Designing a minibinder against a Deinococcus chromosome segregation ATPase

Our target is a chromosome segregation ATPase from Deinococcus, or possibly one domain of it.

Its sequence is: MDEAELRELIEALYKASTDNKRLLAAQLEGDSSELLEAYVKALQKCFDPKKSELKVAPVRKALQNYLRVASPLEALQAKIRYVRTALAYWDKVAYWTEQHDTALGNMFEEITQGTLQYTEHQDLLESVHKLGQEFIAQEKKYGYFGWQVEIYRSFEDKLDVNT

We begin with this 82-residue minibinder: HLPEVRVSQNEKGNLVVSYGDYIMVILVDSDREKLERVGEILADIFKDPEQLEEALERLLNYLSPEHVRIIREAAEERIRRQ

Predicted starting complex, target first:
Amino acid sequence: MDEAELRELIEALYKASTDNKRLLAAQLEGDSSELLEAYVKALQKCFDPKKSELKVAPVRKALQNYLRVASPLEALQAKIRYVRTALAYWDKVAYWTEQHDTALGNMFEEITQGTLQYTEHQDLLESVHKLGQEFIAQEKKYGYFGWQVEIYRSFEDKLDVNT
Amino acid sequence: HLPEVRVSQNEKGNLVVSYGDYIMVILVDSDREKLERVGEILADIFKDPEQLEEALERLLNYLSPEHVRIIREAAEERIRRQ
Repeated sequence: MDEAELRELIEALYKASTDNKRLLAAQLEGDSSELLEAYVKALQKCFDPKKSELKVAPVRKALQNYLRVASPLEALQAKIRYVRTALAYWDKVAYWTEQHDTALGNMFEEITQGTLQYTEHQDLLESVHKLGQEFIAQEKKYGYFGWQVEIYRSFEDKLDVNT
Repeated sequence: HLPEVRVSQNEKGNLVVSYGDYIMVILVDSDREKLERVGEILADIFKDPEQLEEALERLLNYLSPEHVRIIREAAEERIRRQ
């Protein structure tokens, strides 16, 4: 494939979808702000307390697109935003699907595991501690987040050993 | 074929309602506003009036008749607006 043919293929991919456009812009220009904005909008739609039919797949795809270009710290912050948004929604409605439940637990586990690589980052630690305290409060209120409380307690134990 | 409504109590005595992939938790000390929101959600997810009535009947095993009445009235109002 010569350079002209490669350029034509890249242009076709760029025009084929909004996701390809955003990904190529981030890779070529170093500006991931549109991918982050798309993710934040998908979060708001996923955790809309007025909707009765809920889907996790669109927000998962938007997050995956952002994560392809995010730094490790940006990735953790995006995941923290997911969990914070989900918990705020739960406090209002206490209603979602089994897929939302599984995604939340997996996401929080990734956050705690990743944060152990950044124990010097005080703002990140504070954010994770705030999420852990919210899970404890919601578990006391609803009896629902036992898994996430266990994830947080494990994180606290590992943090103590590492410090 | 329509999914079955399942209702159980967790260790805190709160109700866990499942229907297909959906999960809802109803607090034993829910205020009127939360009970009305439960009614609206049930009206939206149950397509068959007989299934909605079955769910309400199962909730009577755990909730006071007054709480179920609030849920029912909110569900019926939601349906009328549709």

The site centres on two stretches of the target. One runs from Trp90 to Glu98 and includes a short strand formed by Tyr95, Trp96 and Thr97. The other, from Glu139 to Tyr144, is the end of a helix and the loop after it. The binder lays its third strand alongside the target's strand, with its first helix and other strands around this pairing. Every structure and verdict here comes from computed predictions of the interface, and none from measurement.

Our first step is Y22H, in the binder's third strand. Which word fits its predicted binding: stronger or weaker?

Result: Stronger. The binder's Tyr22 rests against the target's Tyr95 and Thr97. Histidine gives up the threonine but stays against Tyr95 and adds a hydrogen bond to it, so a smaller ring with polar nitrogens seems to suit this spot. The binder's Asp21 also settles against the target's Thr97 and no longer holds its negative charge close to that of Glu98. We carry Y22H forward.

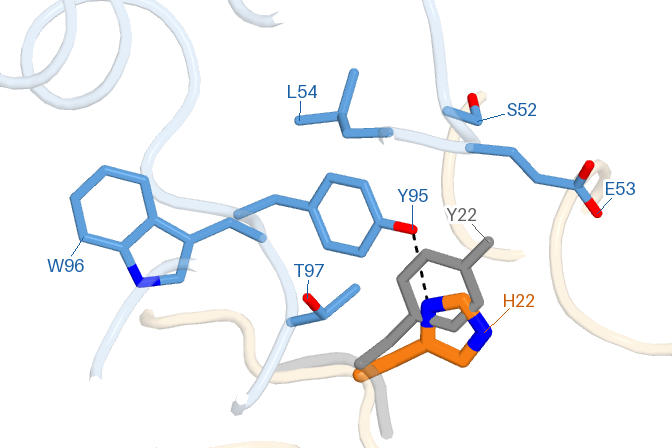
Y22H is shown near the target's Tyr95 and Thr97, with the old side chain gray, the new one orange and target residues blue. Each close-up shows one of several predicted models, with close polar atoms joined by dashes; the text follows the consensus of the predictions, so the two can differ.

Can you tell me whether R37I, in the first helix, is predicted to bind more tightly or more loosely than the running best?

Result: Neither; it is predicted to bind about as well. The binder's Arg37 hydrogen-bonds to the backbone of the target's Pro49, whereas isoleucine leans on the target's Val93. A polar contact is exchanged for a hydrophobic one, apparently of similar worth. The running best stays as it is.

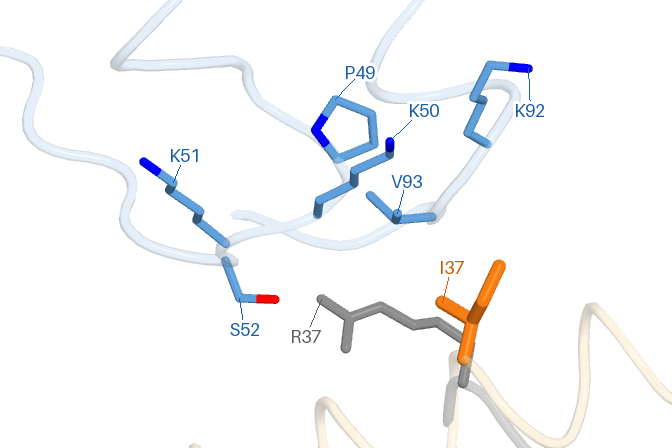
R37I is shown with the target's Pro49, Lys92 and Val93.

Does K34Y, in the same helix, reduce the binder's predicted affinity?

Result: Yes, predicted affinity falls sharply. The binder's Lys34 donates a hydrogen bond to the backbone of the target's Asp91, while tyrosine finds no lasting partner. The binder's Asn14 also loses its bond to the backbone of the target's Tyr142. A rigid ring probably cannot reach where the flexible lysine does, and we keep Lys34.

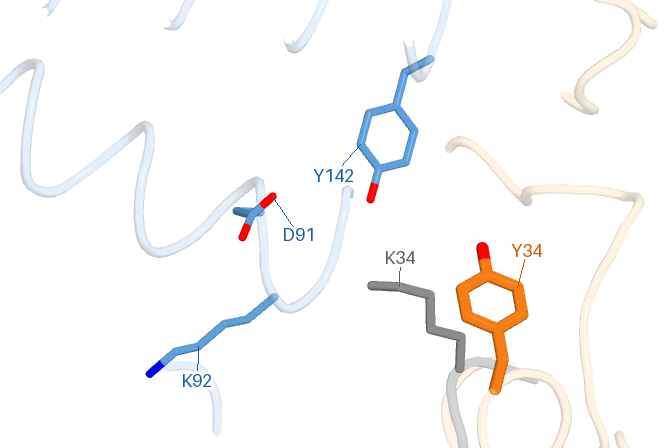
K34Y is shown with the target's Asp91, Lys92 and Tyr142.

Is I23H+L27W, in the third strand and the loop after it, likely to harm modelled binding?

Result: Yes, it is predicted to do great harm. Histidine keeps the backbone pairing with the target's Trp96, but replaces isoleucine's packing against Glu98 and Tyr144 with a hydrogen bond to Glu98. Where leucine lies against the target's Lys141 and Tyr142, tryptophan spreads over Trp90, Ala94, Tyr142 and Tyr144. Its neighbours adjust, and the binder's Asn14 loses its bond to the target's Lys141 backbone. Either mutation could be responsible, and we keep neither.

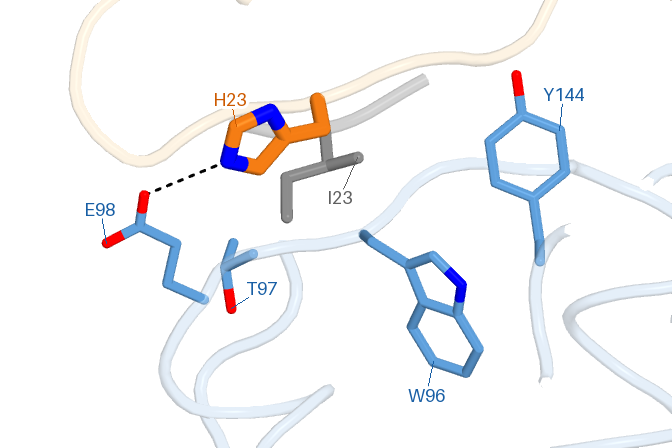
I23H is shown with the target's Trp96, Glu98 and Tyr144.

Would S18R+R37I, in the second strand and first helix, be expected to bind less well than the running best?

Result: No, it is expected to bind better. The binder's Ser18 has no stable contact with the target, but the long, positive arginine forms a salt bridge with the target's Glu98. The binder's Ile37 again meets the target's Val93. Since R37I alone makes little difference, the salt bridge is the likely source of the gain. Both mutations go forward.

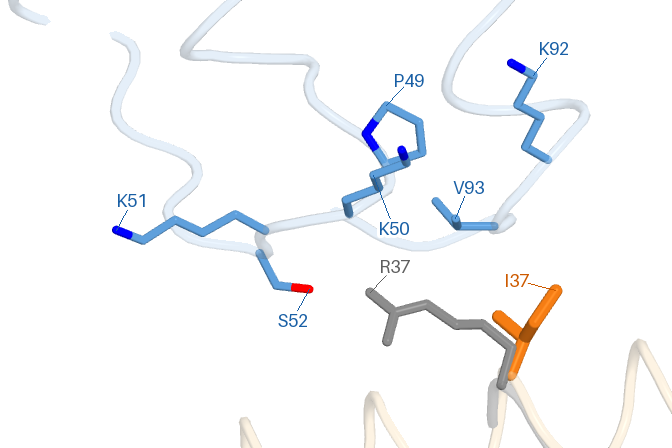
R37I is shown among the target's Pro49, Ser52 and Val93.

Now take N10H+I23M, in the first and third strands. Is predicted binding stronger or weaker?

Result: Much weaker. The binder's Asn10 hydrogen-bonds to the target's backbone at Tyr142 and Gly143, while histidine merely rests on Gly143. Methionine preserves the strand pairing but lies against the target's Trp90 and Trp96, leaving isoleucine's partners, Glu98 and Tyr144. Both the lost bonds and the shifted packing may matter. We drop the pair.

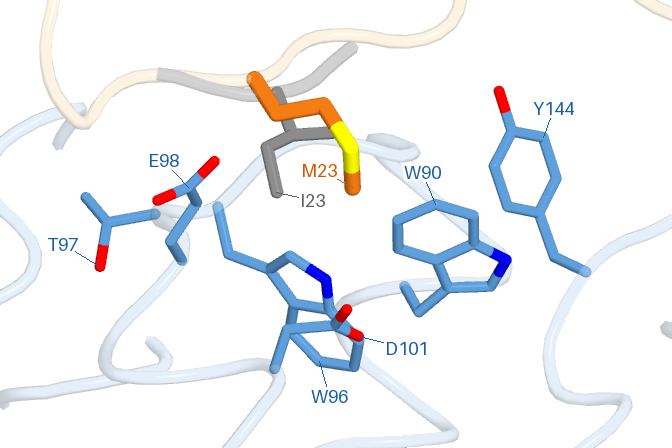
I23M is shown with the target's Trp90, Trp96, Glu98 and Tyr144.

Would you say I37E+I41H, both in the first helix, is modelled to bind more tightly or more loosely than the running best?

Result: More loosely. The binder's Ile37 covers the target's Val93, whereas glutamate only grazes Lys92. Histidine at binder position 41 touches the target's Val93 and Tyr95, just as isoleucine does, but the binder's Lys34 loses its bond to the target's Asp91. Polar side chains plausibly suit this hydrophobic patch less well, though we cannot separate their effects. Both isoleucines stay.

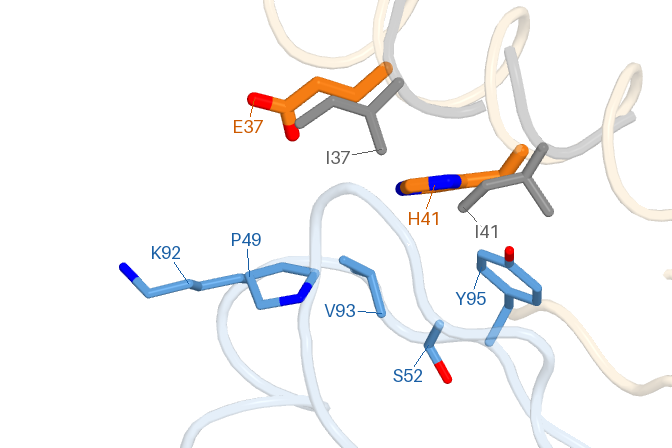
I37E+I41H is shown with the target's Lys92, Val93 and Tyr95.

Does N14W, in the second strand, lower the computed affinity?

Result: Yes, computed affinity drops a long way. The small amide of the binder's Asn14 hydrogen-bonds to the target's backbone at Lys141 and Tyr142. With tryptophan, the binder cannot be placed reliably, so we have no new contacts to interpret. We can only suspect that the bulky ring fits poorly at the end of the target's helix. Asn14 remains.

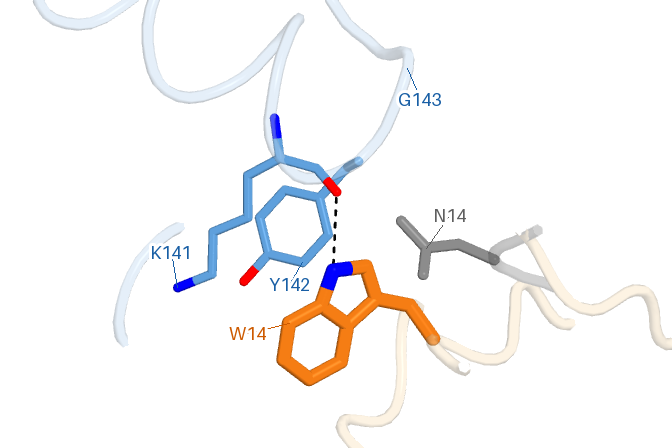
N14W is shown with the target's Lys141, Tyr142 and Gly143.

Is D21G+H22F, where a loop enters the third strand, predicted to be harmful to binding?

Result: Yes, very harmful. Glycine retains the backbone hydrogen bond to the target's Glu98 but lacks the side chain that aspartate rests on Thr97 and Glu98, and it may loosen the loop. Phenylalanine contacts the target's Tyr95 and Thr97 but cannot make histidine's hydrogen bond. Each mutation removes something, and neither is kept.

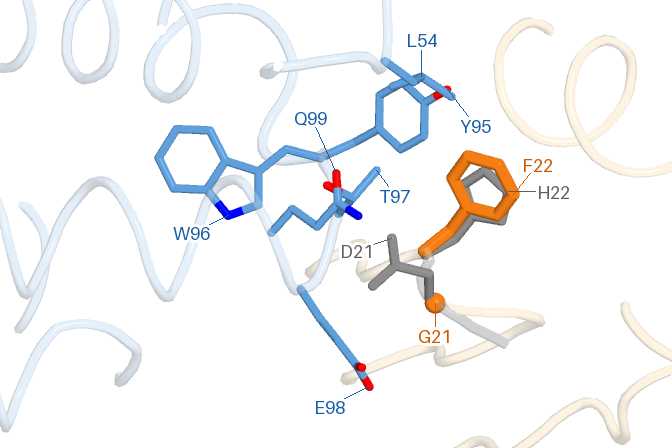
D21G+H22F is shown with the target's Tyr95, Thr97 and Glu98.

Would we expect S30A+V38Q, in a loop and the first helix, to bind less well than the running best?

Result: No, it is predicted to bind better. Neither serine nor alanine at binder position 30 holds a contact with the target, and nor does the binder's Val38. The longer glutamine reaches the backbone of the target's Val93 and hydrogen-bonds to it. That is a plausible explanation, although this step alone cannot divide the credit. We carry both forward.

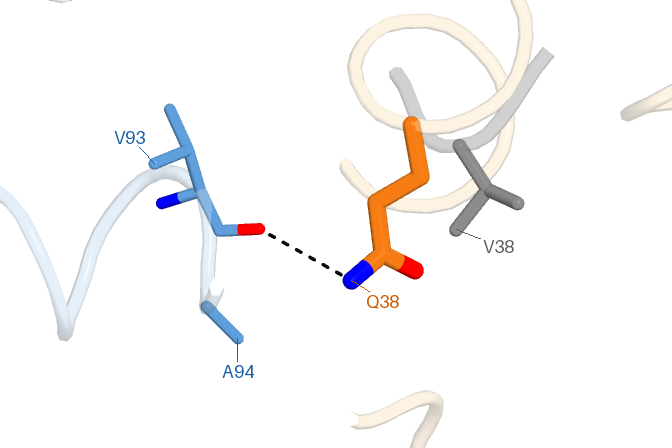
V38Q is shown with the target's Val93 and Ala94.

Choose a word for the computed binding of K12D+V25F, in a loop and the third strand: stronger or weaker?

Result: Far weaker. The binder's Lys12 lies against the target's Lys140, while the shorter aspartate only brushes Lys140 and Lys141 despite its complementary charge. Phenylalanine keeps valine's target partners, Trp90, Tyr142 and Tyr144, and its backbone bond to Ala94. However, the binder's Asn10 and Asn14 lose their bonds to the target's Gly143 and Tyr142, respectively. The larger ring or the altered loop may displace them. We set both aside.

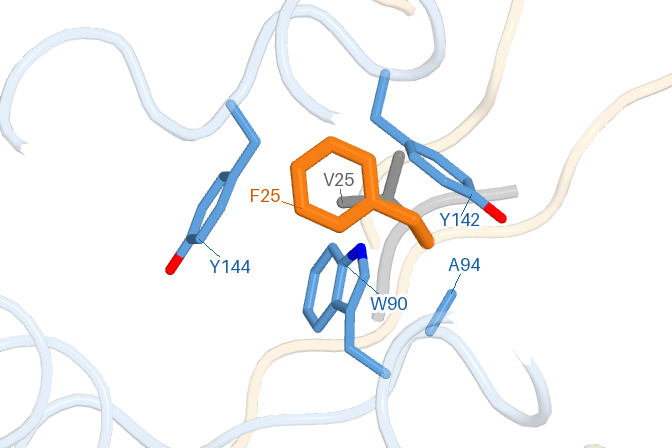
V25F is shown with the target's Trp90, Ala94, Tyr142 and Tyr144.

Can you tell me whether N14V+D21L, in the second strand and the following loop, is predicted to bind more tightly or more loosely?

Result: Much more loosely than the running best. Valine touches the target's Tyr142, but its side chain cannot make asparagine's hydrogen bonds, and the binder's Asn10 lets go of the target's Gly143. Leucine keeps aspartate's contacts with the target's Glu98 but loses Thr97. The earlier N14W result makes us suspect the missing asparagine, without clearing D21L. Neither goes forward.

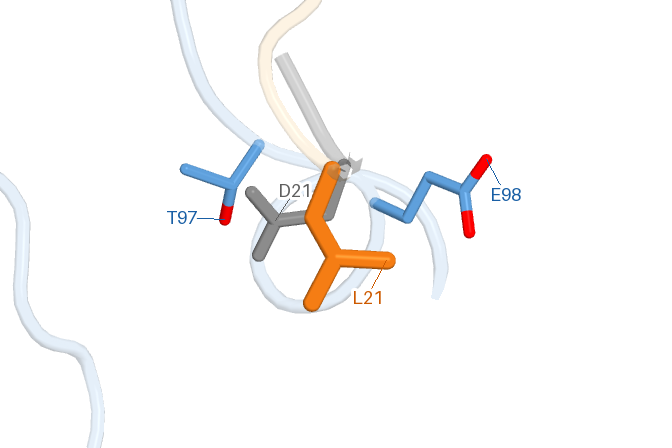
D21L is shown with the target's Thr97 and Glu98.

Does L27W+K34W, in a loop and the first helix, reduce the expected affinity?

Result: Yes, expected affinity decreases greatly. The binder's Trp27 meets the target's Ala94 and Tyr142 but gives up leucine's contact with Lys141. The binder's Trp34 lies on the target's Lys92 and Val93, forfeiting lysine's hydrogen bonds to Asp91 and Tyr142. As in the other L27W variant, the binder's Asn14 and Val25 part from the target's Lys141 and Tyr142, respectively, which suggests crowding. The running best is unchanged.

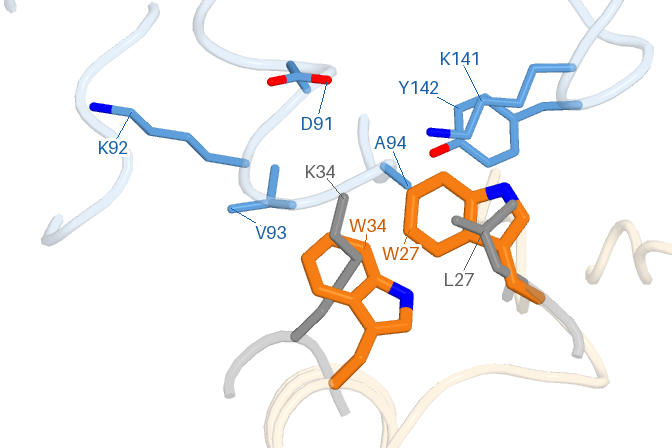
L27W+K34W is shown with the target's Asp91, Val93, Lys141 and Tyr142.

Is I37W, in the first helix, likely to hurt predicted binding?

Result: Yes, severely. Tryptophan keeps isoleucine's contact with the target's Val93 and adds Pro49 and Lys50, so the contacts do not explain the loss. Perhaps a broad, rigid ring is harder to accommodate here than either isoleucine or the flexible arginine. We keep the binder's Ile37.

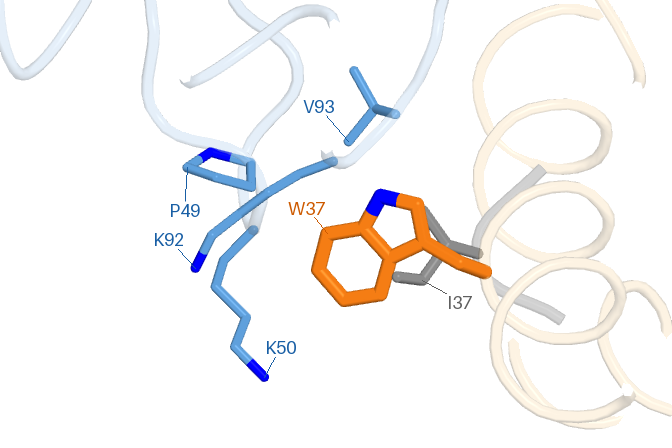
I37W is shown with the target's Pro49, Lys50 and Val93.

Would H22Y+K34F, in the third strand and first helix, be predicted to bind less well than the running best?

Result: Yes, less well. Tyrosine touches the target's Leu54, Tyr95 and Thr97 but lacks histidine's hydrogen bond to Tyr95, and the binder's Asp21 loses its packing. Phenylalanine trades lysine's hydrogen bonds for contact with the target's Val93. Both changes replace polar bonds with ring packing, which the single mutations at these positions also disfavor. We keep neither.

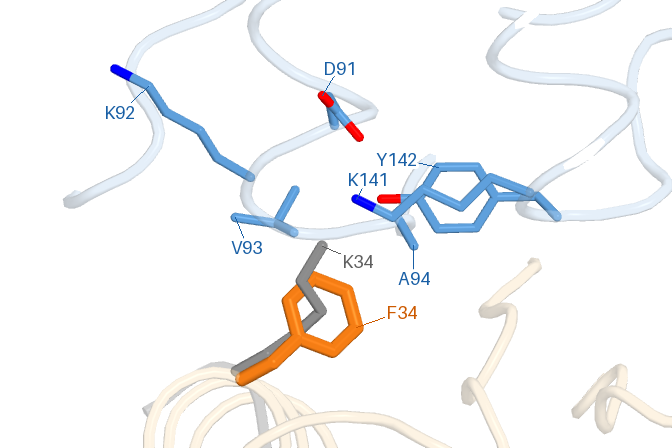
K34F is shown with the target's Asp91, Val93 and Tyr142.

Which word suits the modelled binding of I23V+Q38V, also in the third strand and first helix: stronger or weaker?

Result: Weaker. The binder's Val23 still pairs with the target's Trp96 and touches Tyr144, but it falls short of Glu98. Valine at binder position 38 removes glutamine's bond to the target's Val93. The binder's Asp21 gains hydrogen bonds to the target's Thr97 and Glu98, yet brings its negative charge near that glutamate. The cost may be shared, and both mutations are dropped.

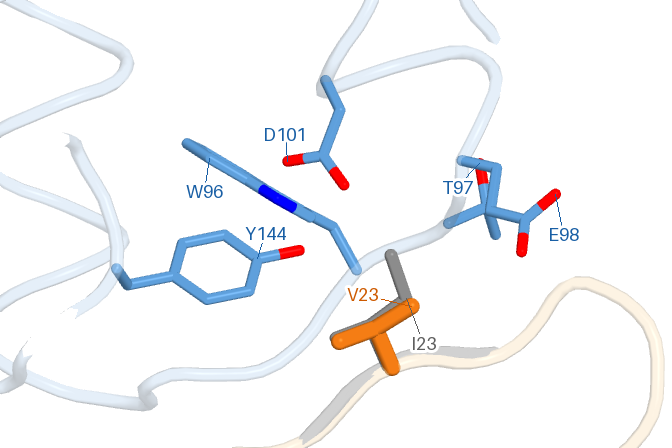
I23V is shown with the target's Trp96, Glu98 and Tyr144.

The best design overall is therefore S18R+Y22H+S30A+R37I+V38Q. It is predicted to bind far better than the starting design, and its interface is modelled with confidence.

Its sequence is: HLPEVRVSQNEKGNLVVRYGDHIMVILVDADREKLEIQGEILADIFKDPEQLEEALERLLNYLSPEHVRIIREAAEERIRRQ

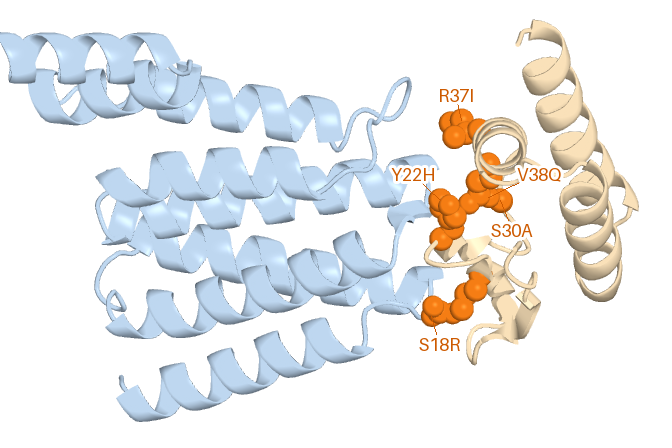
The final complex is shown with the target pale blue, the binder pale orange and the side chains that differ from the start as orange spheres.

So what does this target want from a binder? The predictions favor backbone pairing with the target's Ala94, Trp96 and Glu98, supplied by the binder's Val25, Ile23 and Asp21. Modest, branched hydrophobic side chains at binder positions 23, 25 and 27 suit the aromatic patch formed by the target's Trp90, Tyr142 and Tyr144. The binder's Met24, Ile37, Ile41 and Ile45 cover the target's Val93 and Tyr95, although arginine serves about as well at 37, and positions 24 and 45 are untested.

Around that core, the predictions favor well-placed polar groups. The binder's Asn10, Asn14, Lys34 and Gln38 hydrogen-bond to the target's backbone, its His22 bonds to the target's Tyr95, and its Arg18 pairs with the target's Glu98.

The predictions argue most directly against tryptophan at binder positions 14 and 37 and tyrosine at 34. On the less certain evidence of paired mutations, they also discourage large rings at 25 and 27, polar replacements for both Ile37 and Ile41, and giving up Asn10, Asp21 or Ile23. At this site, a side chain that touches more of the target is not necessarily predicted to bind better, particularly when hydrogen bonds to the target's backbone are lost along the way.